# Refining a nanobody against a clostridial spore coat protein

The target is a spore coat protein from Clostridia, or possibly one domain of it: MSQQLSQKDLLYLTDHLDIEKQQVQMFTESANQCSDPQCKRMFQDIANMHQRHFDTLSKHISSGRMMS

The starting binder is a nanobody (VHH) of 126 residues: QVQLVESGGGLVQAGGSLRLSCAASGRTDDLQAMGWFRQAQGKEREFVATIRLSDGSTYYTNSVKGRFTISRDDATNTVYLQMNSLKPEDTAIYYCAASHLNILEQLRKEENYQYWGQGTQVTVSS

Backbone model:
Amino acid sequence: MSQQLSQKDLLYLTDHLDIEKQQVQMFTESANQCSDPQCKRMFQDIANMHQRHFDTLSKHISSGRMMS
Amino acid sequence: QVQLVESGGGLVQAGGSLRLSCAASGRTDDLQAMGWFRQAQGKEREFVATIRLSDGSTYYTNSVKGRFTISRDDATNTVYLQMNSLKPEDTAIYYCAASHLNILEQLRKEENYQYWGQGTQVTVSS
Repeated sequence: MSQQLSQKDLLYLTDHLDIEKQQVQMFTESANQCSDPQCKRMFQDIANMHQRHFDTLSKHISSGRMMS
Repeated sequence: QVQLVESGGGLVQAGGSLRLSCAASGRTDDLQAMGWFRQAQGKEREFVATIRLSDGSTYYTNSVKGRFTISRDDATNTVYLQMNSLKPEDTAIYYCAASHLNILEQLRKEENYQYWGQGTQVTVSS
């Protein structure tokens, strides 16, 4: 069941990787535009959350790509 | 408030080695990364290396890859920079820095670091 990724599932997961990467970049830029330290920290925390999502998806894709 | 204290700088001959230490104290619970920057006389401060505290992943500027190693000791909130095969071009003030950001490739930018040490001089003679 969780032993293999279909081509469709792999493409879908890869699309979500791209979305998470875009969110990381956007929120990192938002943090850098803030002068208020609490605003900056808030956007950094959000960017960190998306980075953790990216790492989770990447790990799952790597596990599903075991060589045949 | 986070305070960073560097140590280990000094004078060394080209080809030699030094190990820098940076101890973090204060409110360190939310720190996500620590790293090193350097500033040579008359130049802008530049990125050297960073380590993500959650998993130990590292990122280096190209000119130090293979010669410098960043590492950490979680028990003491201390980060080290092992500098081998030193060149006169490595002469600089080395600054420790800490960040709330966990994105390695963004941590080459000094604007993403909130806390900075006072710096330690490294001088490499030819």

Residues are numbered sequentially along each chain, not by an antibody scheme. All structures and effects on binding here are computed estimates, not measurements.

The site is helical, and the binder meets it mostly through CDR3. In that loop, H100 lies against target R41, L101 against Q44, N102 against N48 and Q51, I103 against V24, A47 and Q51, and Q106 against T28. The backbones of H100 and N102 hydrogen-bond to target N48, E111 and N112 hydrogen-bond to target N32, and Q114 to target Q44. Salt bridges join binder D30 (CDR1) to target R41, binder R52 (CDR2) to target D55, and binder E105 to target K21.

The starting binder serves as the current lead until a design improves on it.

## 1. N102Y and Q114D

In the N102Y and Q114D variant, the binder's predicted hold on the target is about unchanged. The tyrosine keeps the asparagine's contacts with target N48 and Q51 and extends to target R52 and D55, hydrogen-bonding to the latter. D114 preserves the bond to target Q44. The added contacts bring no net gain, so the starting binder remains the current lead.

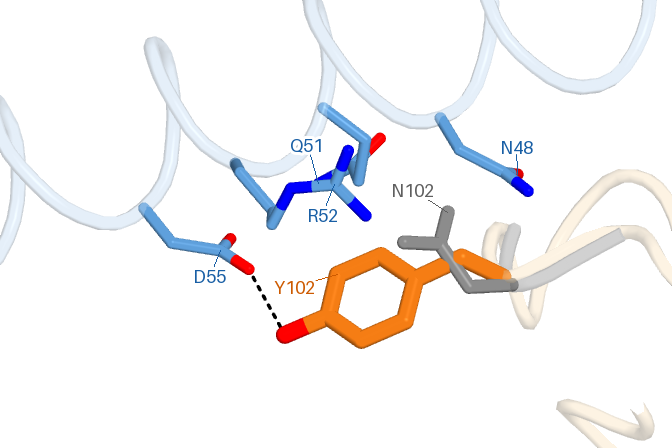
N102Y beside target N48, Q51, R52 and D55, with the old side chain in gray, the new one in orange and target residues in blue. Each close-up shows one of several predicted models, with close polar atoms joined by dashes; the text follows the consensus of the predictions, so the two can differ.

## 2. D30S, L101E and N112V

The predicted effect of D30S, L101E and N112V is that binding gets weaker. Serine lacks the charge that pairs with target R41, glutamate puts a charge where leucine rests on target Q44, and valine's side chain cannot hydrogen-bond to target N32. No reliable pose emerges, and any of these could be responsible.

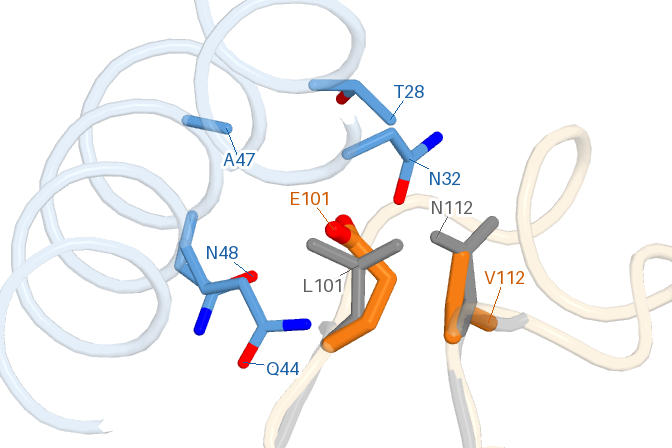
L101E and N112V laid onto the earlier design's pose, near target N32, Q44 and N48.

## 3. Q32N and I103F

Adding Q32N and I103F is expected to weaken binding. Binder Q32, in CDR1, only grazes target N48, whereas I103 sits against target V24, A47 and Q51. A phenyl ring may be too large for that space, though the uncertain pose and the second replacement leave this open.

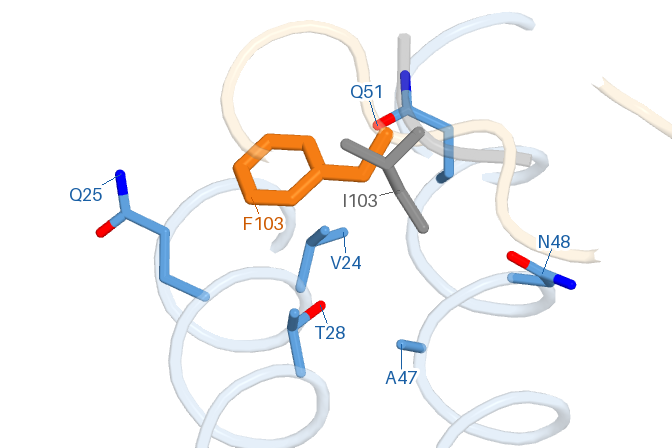
I103F among target V24, A47 and Q51.

## 4. Q32R, L101T and I103H

With Q32R, L101T and I103H, the modelled hold is weaker, and the binder has no dependable placement. Position 103 again receives a ring, which may crowd target V24 and Q51. However, threonine also offers target Q44 less surface than leucine does, and arginine brings a positive charge near target N48.

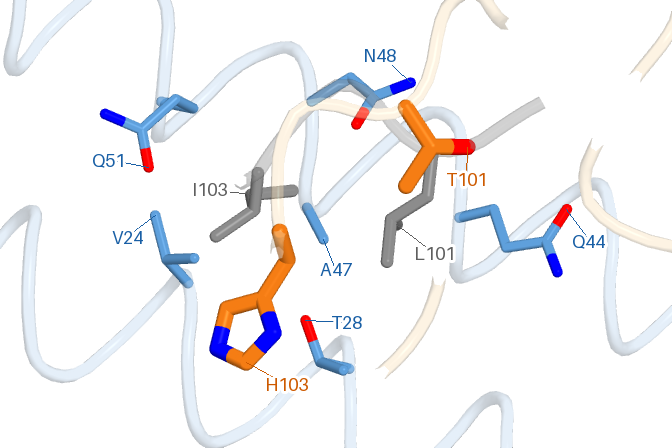
I103H and L101T near target V24, Q44, A47 and Q51.

## 5. D30W

The predicted effect of D30W alone is that binding gets weaker. The aspartate both touches target R41 and pairs with its charge. Tryptophan can stack on arginine in some settings, but here no convincing pose results. This suggests that position 30 needs the negative charge, the small size, or both.

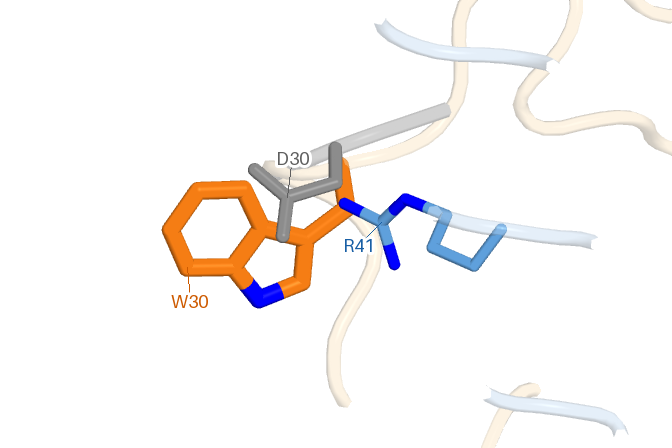
D30W laid onto the earlier design's pose, next to target R41.

## 6. E105I and E111D

Adding E105I and E111D should make binding little different, according to the prediction. Isoleucine gives up the salt bridge to target K21 and finds no lasting partner. The shorter D111 loses the hydrogen bond to target N32, merely brushing it and K40. Both original interactions therefore seem dispensable, perhaps because water competes well for them. The current lead stays.

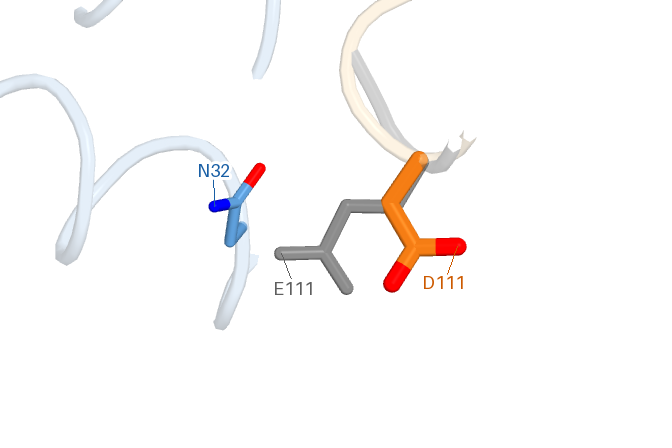
E111D next to target N32.

## 7. I103V

In the I103V variant, the predicted hold is stronger. Valine, one carbon smaller than isoleucine, still meets target V24 and Q51 but no longer reaches A47. Lost contact does not itself explain a gain; a smaller side chain may let the loop settle more comfortably against the helices. This design becomes the current lead.

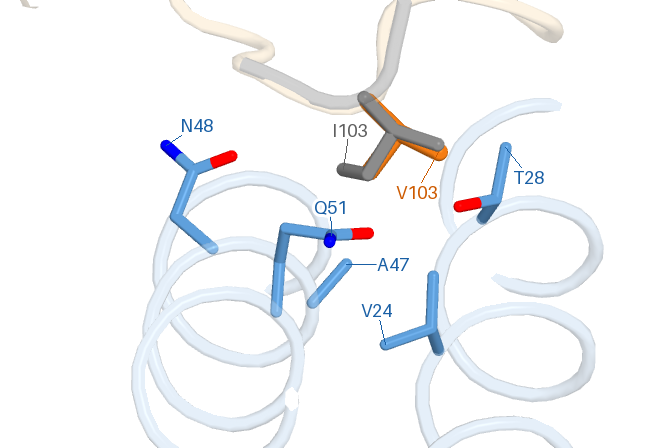
I103V among target V24, A47 and Q51.

## 8. H100F and Q114D

The expected effect of H100F and Q114D is that binding gets stronger. Phenylalanine keeps histidine's contact with target R41 and the backbone bond to N48, and also covers Q44. Its nonpolar ring plausibly suits the carbon stems of these long side chains. D114 retains the hydrogen bond to target Q44.

Elsewhere, binder N102 gains a bond to the backbone of target N48, while Q106 and E111 loosen from target T28 and N32. The two replacements cannot be credited separately, and both pass into the current lead.

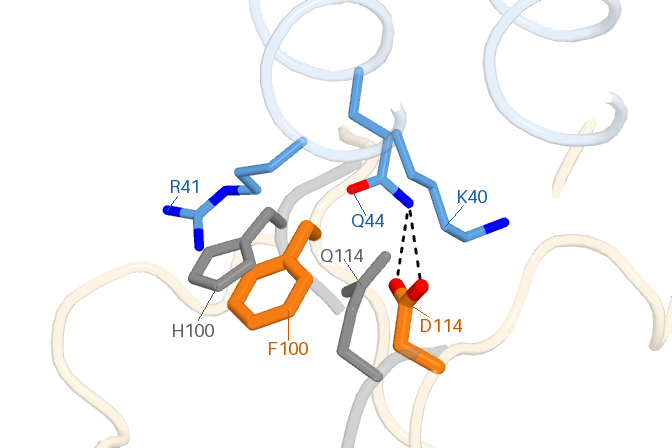
H100F and Q114D beside target K40, R41 and Q44.

## 9. Q32E, V103S and E111R

Adding Q32E, V103S and E111R is predicted to tighten binding. Serine gives up target V24 but stays against Q51 and now hydrogen-bonds to it. At position 111, a glutamate that only skims target N32 becomes an arginine that forms a salt bridge with target E29, turning possible repulsion into attraction.

Binder E32 still just grazes target N48, and binder N102 loses its recently gained bond. The new polar pairings may explain the gain, though neither is tested alone. All three replacements join the current lead.

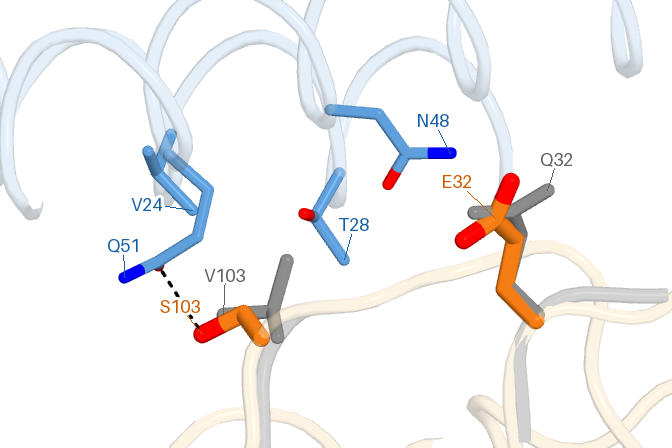
V103S and Q32E near target V24, N48 and Q51.

## 10. N102T and D114W

In the N102T and D114W variant, the computed hold is much weaker. Threonine adds a hydrogen bond to target N48 but no longer touches Q51. Tryptophan lies against target K40 and Q44, at the cost of aspartate's charge and its hydrogen bond to Q44. Either loss could outweigh the new contacts.

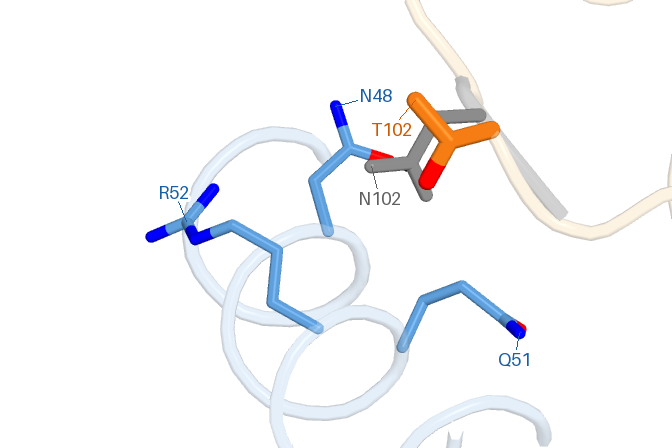
N102T beside target N48, Q51 and R52.

## 11. D30W, N102S and Q106L

The computed effect of D30W, N102S and Q106L is that binding gets far weaker, with no trustworthy pose. D30W, already unfavorable alone, again removes the charge facing target R41. Serine may also be too short to span target N48 and Q51. Binder Q106 has only faint contact with target V24, Q25 and T28, and leucine's effect there cannot be separated out.

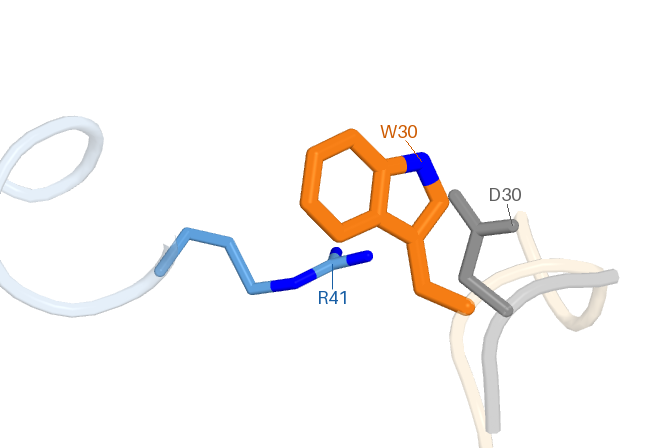
D30W laid onto the earlier design's pose, next to target R41.

## 12. D114N

Adding D114N is expected to make binding much weaker. Both residues hydrogen-bond to target Q44, so the contacts do not explain the drop. They are nearly the same size, which points to charge: aspartate may benefit from the positive target K40 nearby. Since Q114D brings no net gain alongside N102Y in design 1, that benefit may depend on the rest of the loop.

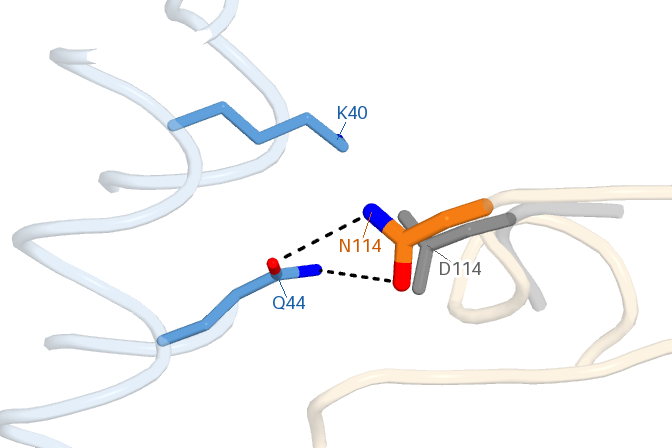
D114N beside target K40 and Q44.

## 13. S103H and N112K

With S103H and N112K, the predicted hold is far weaker and the pose is uncertain. Histidine replaces the small serine bonded to target Q51, and a long, charged lysine replaces the asparagine bonded to target N32. The result fits the idea that rings crowd position 103, though lysine could also be the cause.

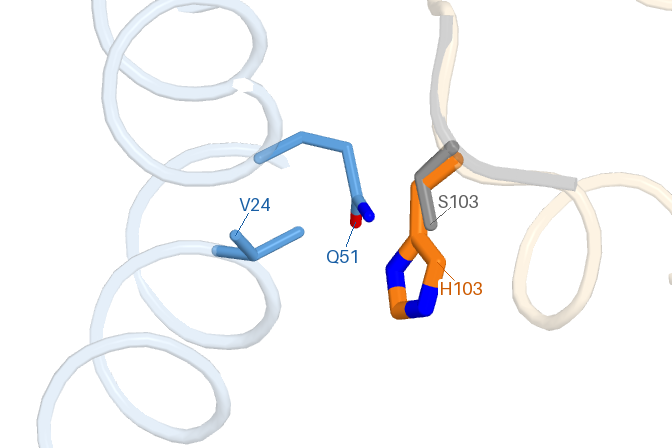
S103H near target V24 and Q51.

## 14. E32Y and F100P

The modelled effect of E32Y and F100P is that binding gets much weaker. Proline keeps the contact with target Q44 and the backbone bond to N48, but loses R41 and may constrain the loop. Binder Y32 hardly engages target N48 and removes a negative charge. A new salt bridge between binder D114 and target K40 does not make up the difference.

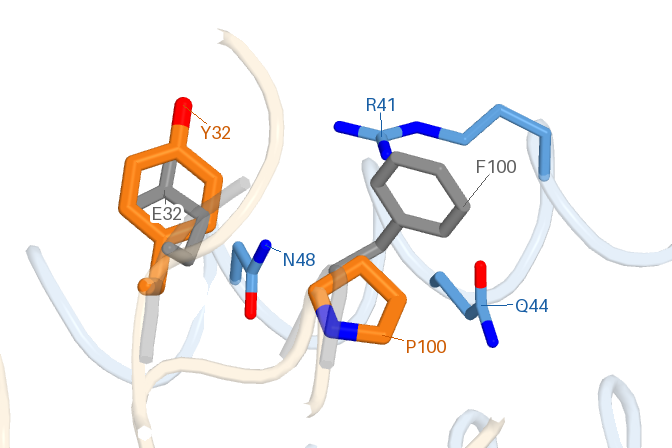
F100P and E32Y near target R41, Q44 and N48.

## 15. E105G and D114N

Adding E105G and D114N should, by prediction, weaken binding greatly. Glycine abandons the salt bridge to target K21. N114 still bonds to target Q44, but binder F100 slips off that residue. D114N alone causes a large drop, so this design says little about position 105.

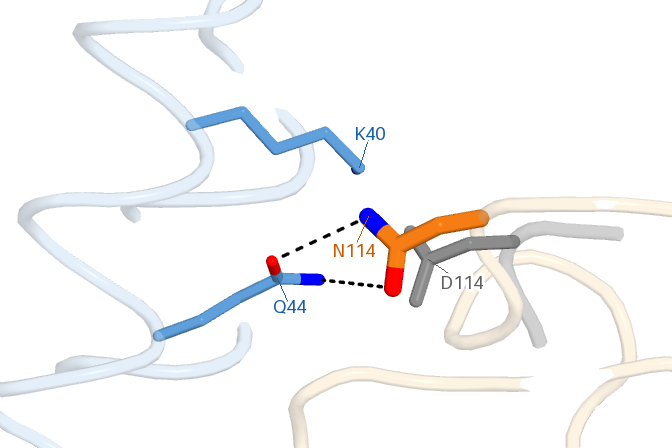
D114N beside target K40 and Q44.

## 16. R52K, F100L and N112Y

In the R52K, F100L and N112Y variant, the modelled hold is much weaker. Lysine keeps the charge facing target D55 but lacks arginine's forked hydrogen-bonding tip. Leucine removes the ring covering target R41 and Q44, and tyrosine adds bulk at target N32. Without a reliable pose, these possible costs cannot be ranked.

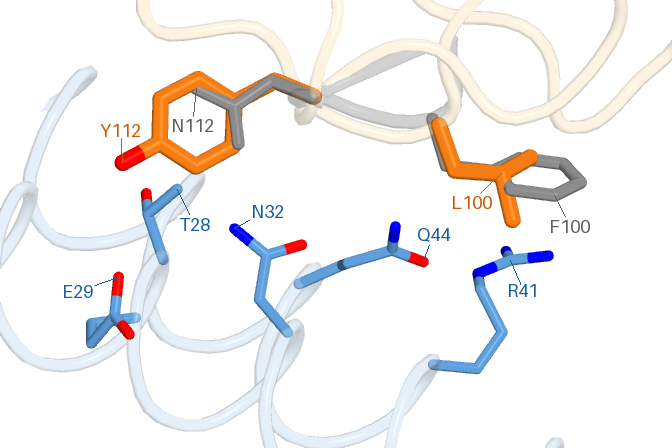
F100L and N112Y laid onto the earlier design's pose, near target N32, R41 and Q44.

## 17. L101P and N112D

The predicted effect of L101P and N112D is that binding gets far weaker, again with no settled pose. Proline replaces the leucine on target Q44 and may distort the backbone between positions 100 and 102, which both bond to target N48. Aspartate removes the side-chain hydrogen-bond donor facing target N32 and adds a charge that target E29 could repel.

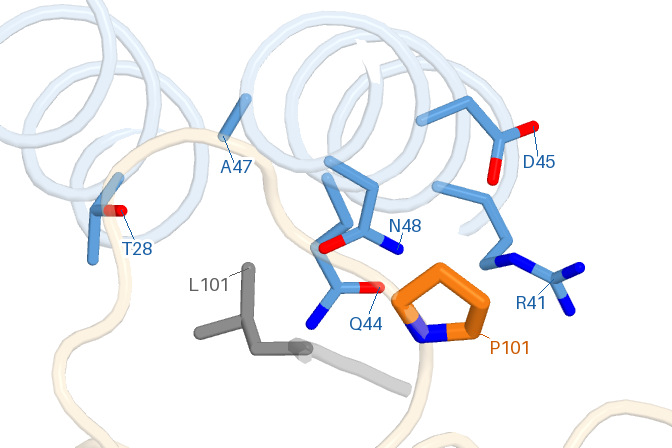
L101P laid onto the earlier design's pose, near target R41, Q44 and N48.

## 18. N102S and D114N

Adding N102S and D114N is predicted to make binding much weaker. Serine gains a hydrogen bond to target N48 but no longer lies against N48 and Q51. N114 keeps its bond to target Q44, while binder F100 again loses that contact. D114N could account for the drop, leaving serine's share unclear.

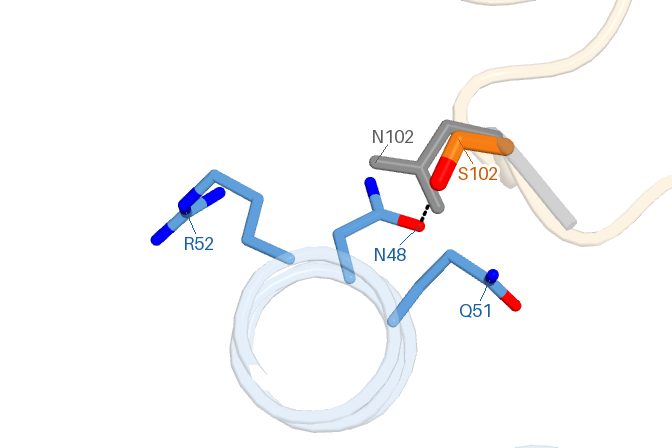
N102S beside target N48, Q51 and R52.

## The resulting binder

Design 9 is the best overall, carrying Q32E, H100F, I103S, E111R and Q114D. It is predicted to bind far better than the starting binder, with moderate confidence in the modelled interface.

Its sequence is: QVQLVESGGGLVQAGGSLRLSCAASGRTDDLEAMGWFRQAQGKEREFVATIRLSDGSTYYTNSVKGRFTISRDDATNTVYLQMNSLKPEDTAIYYCAASFLNSLEQLRKERNYDYWGQGTQVTVSS

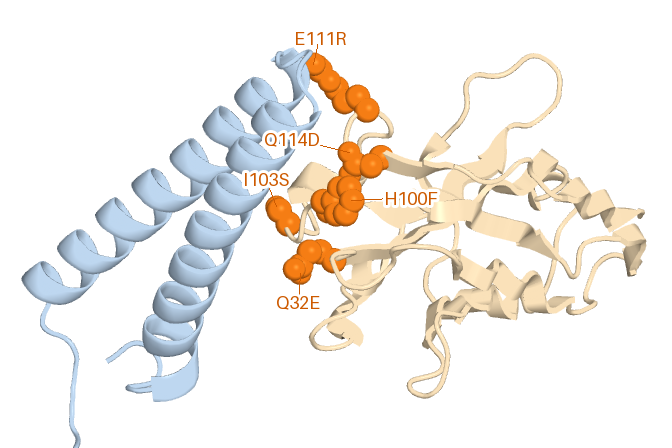
The whole final complex, with the target in pale blue, the binder in pale orange and the side chains that differ from the start as orange spheres.

## What this target wants from a binder

The predictions favor a CDR3 that lies across target R41, Q44, N48 and Q51, held by backbone bonds from binder positions 100 and 102 to N48. They favor phenylalanine at 100, leucine at 101 and a residue at 102 that reaches Q51, such as asparagine. Position 103 does best when small: valine improves on isoleucine, and the best design has serine bonded to target Q51.

Around this core, the predictions favor complementary charges. Single replacements support keeping binder D30 opposite target R41 and binder D114 near target K40 and Q44. Binder R111 facing target E29, R52 facing target D55 and N112 facing target N32 also appear favorable, though they are only tested in combinations. The salt bridge from binder E105 to target K21 seems less important.

The clearest things to avoid are tryptophan at binder position 30 and a neutral asparagine at 114. Rings at 103, prolines at 100 or 101 and replacements of N112 also accompany weaker predicted binding, always alongside other changes. Extra contacts alone are a poor guide here, where side-chain size and charge appear to matter more.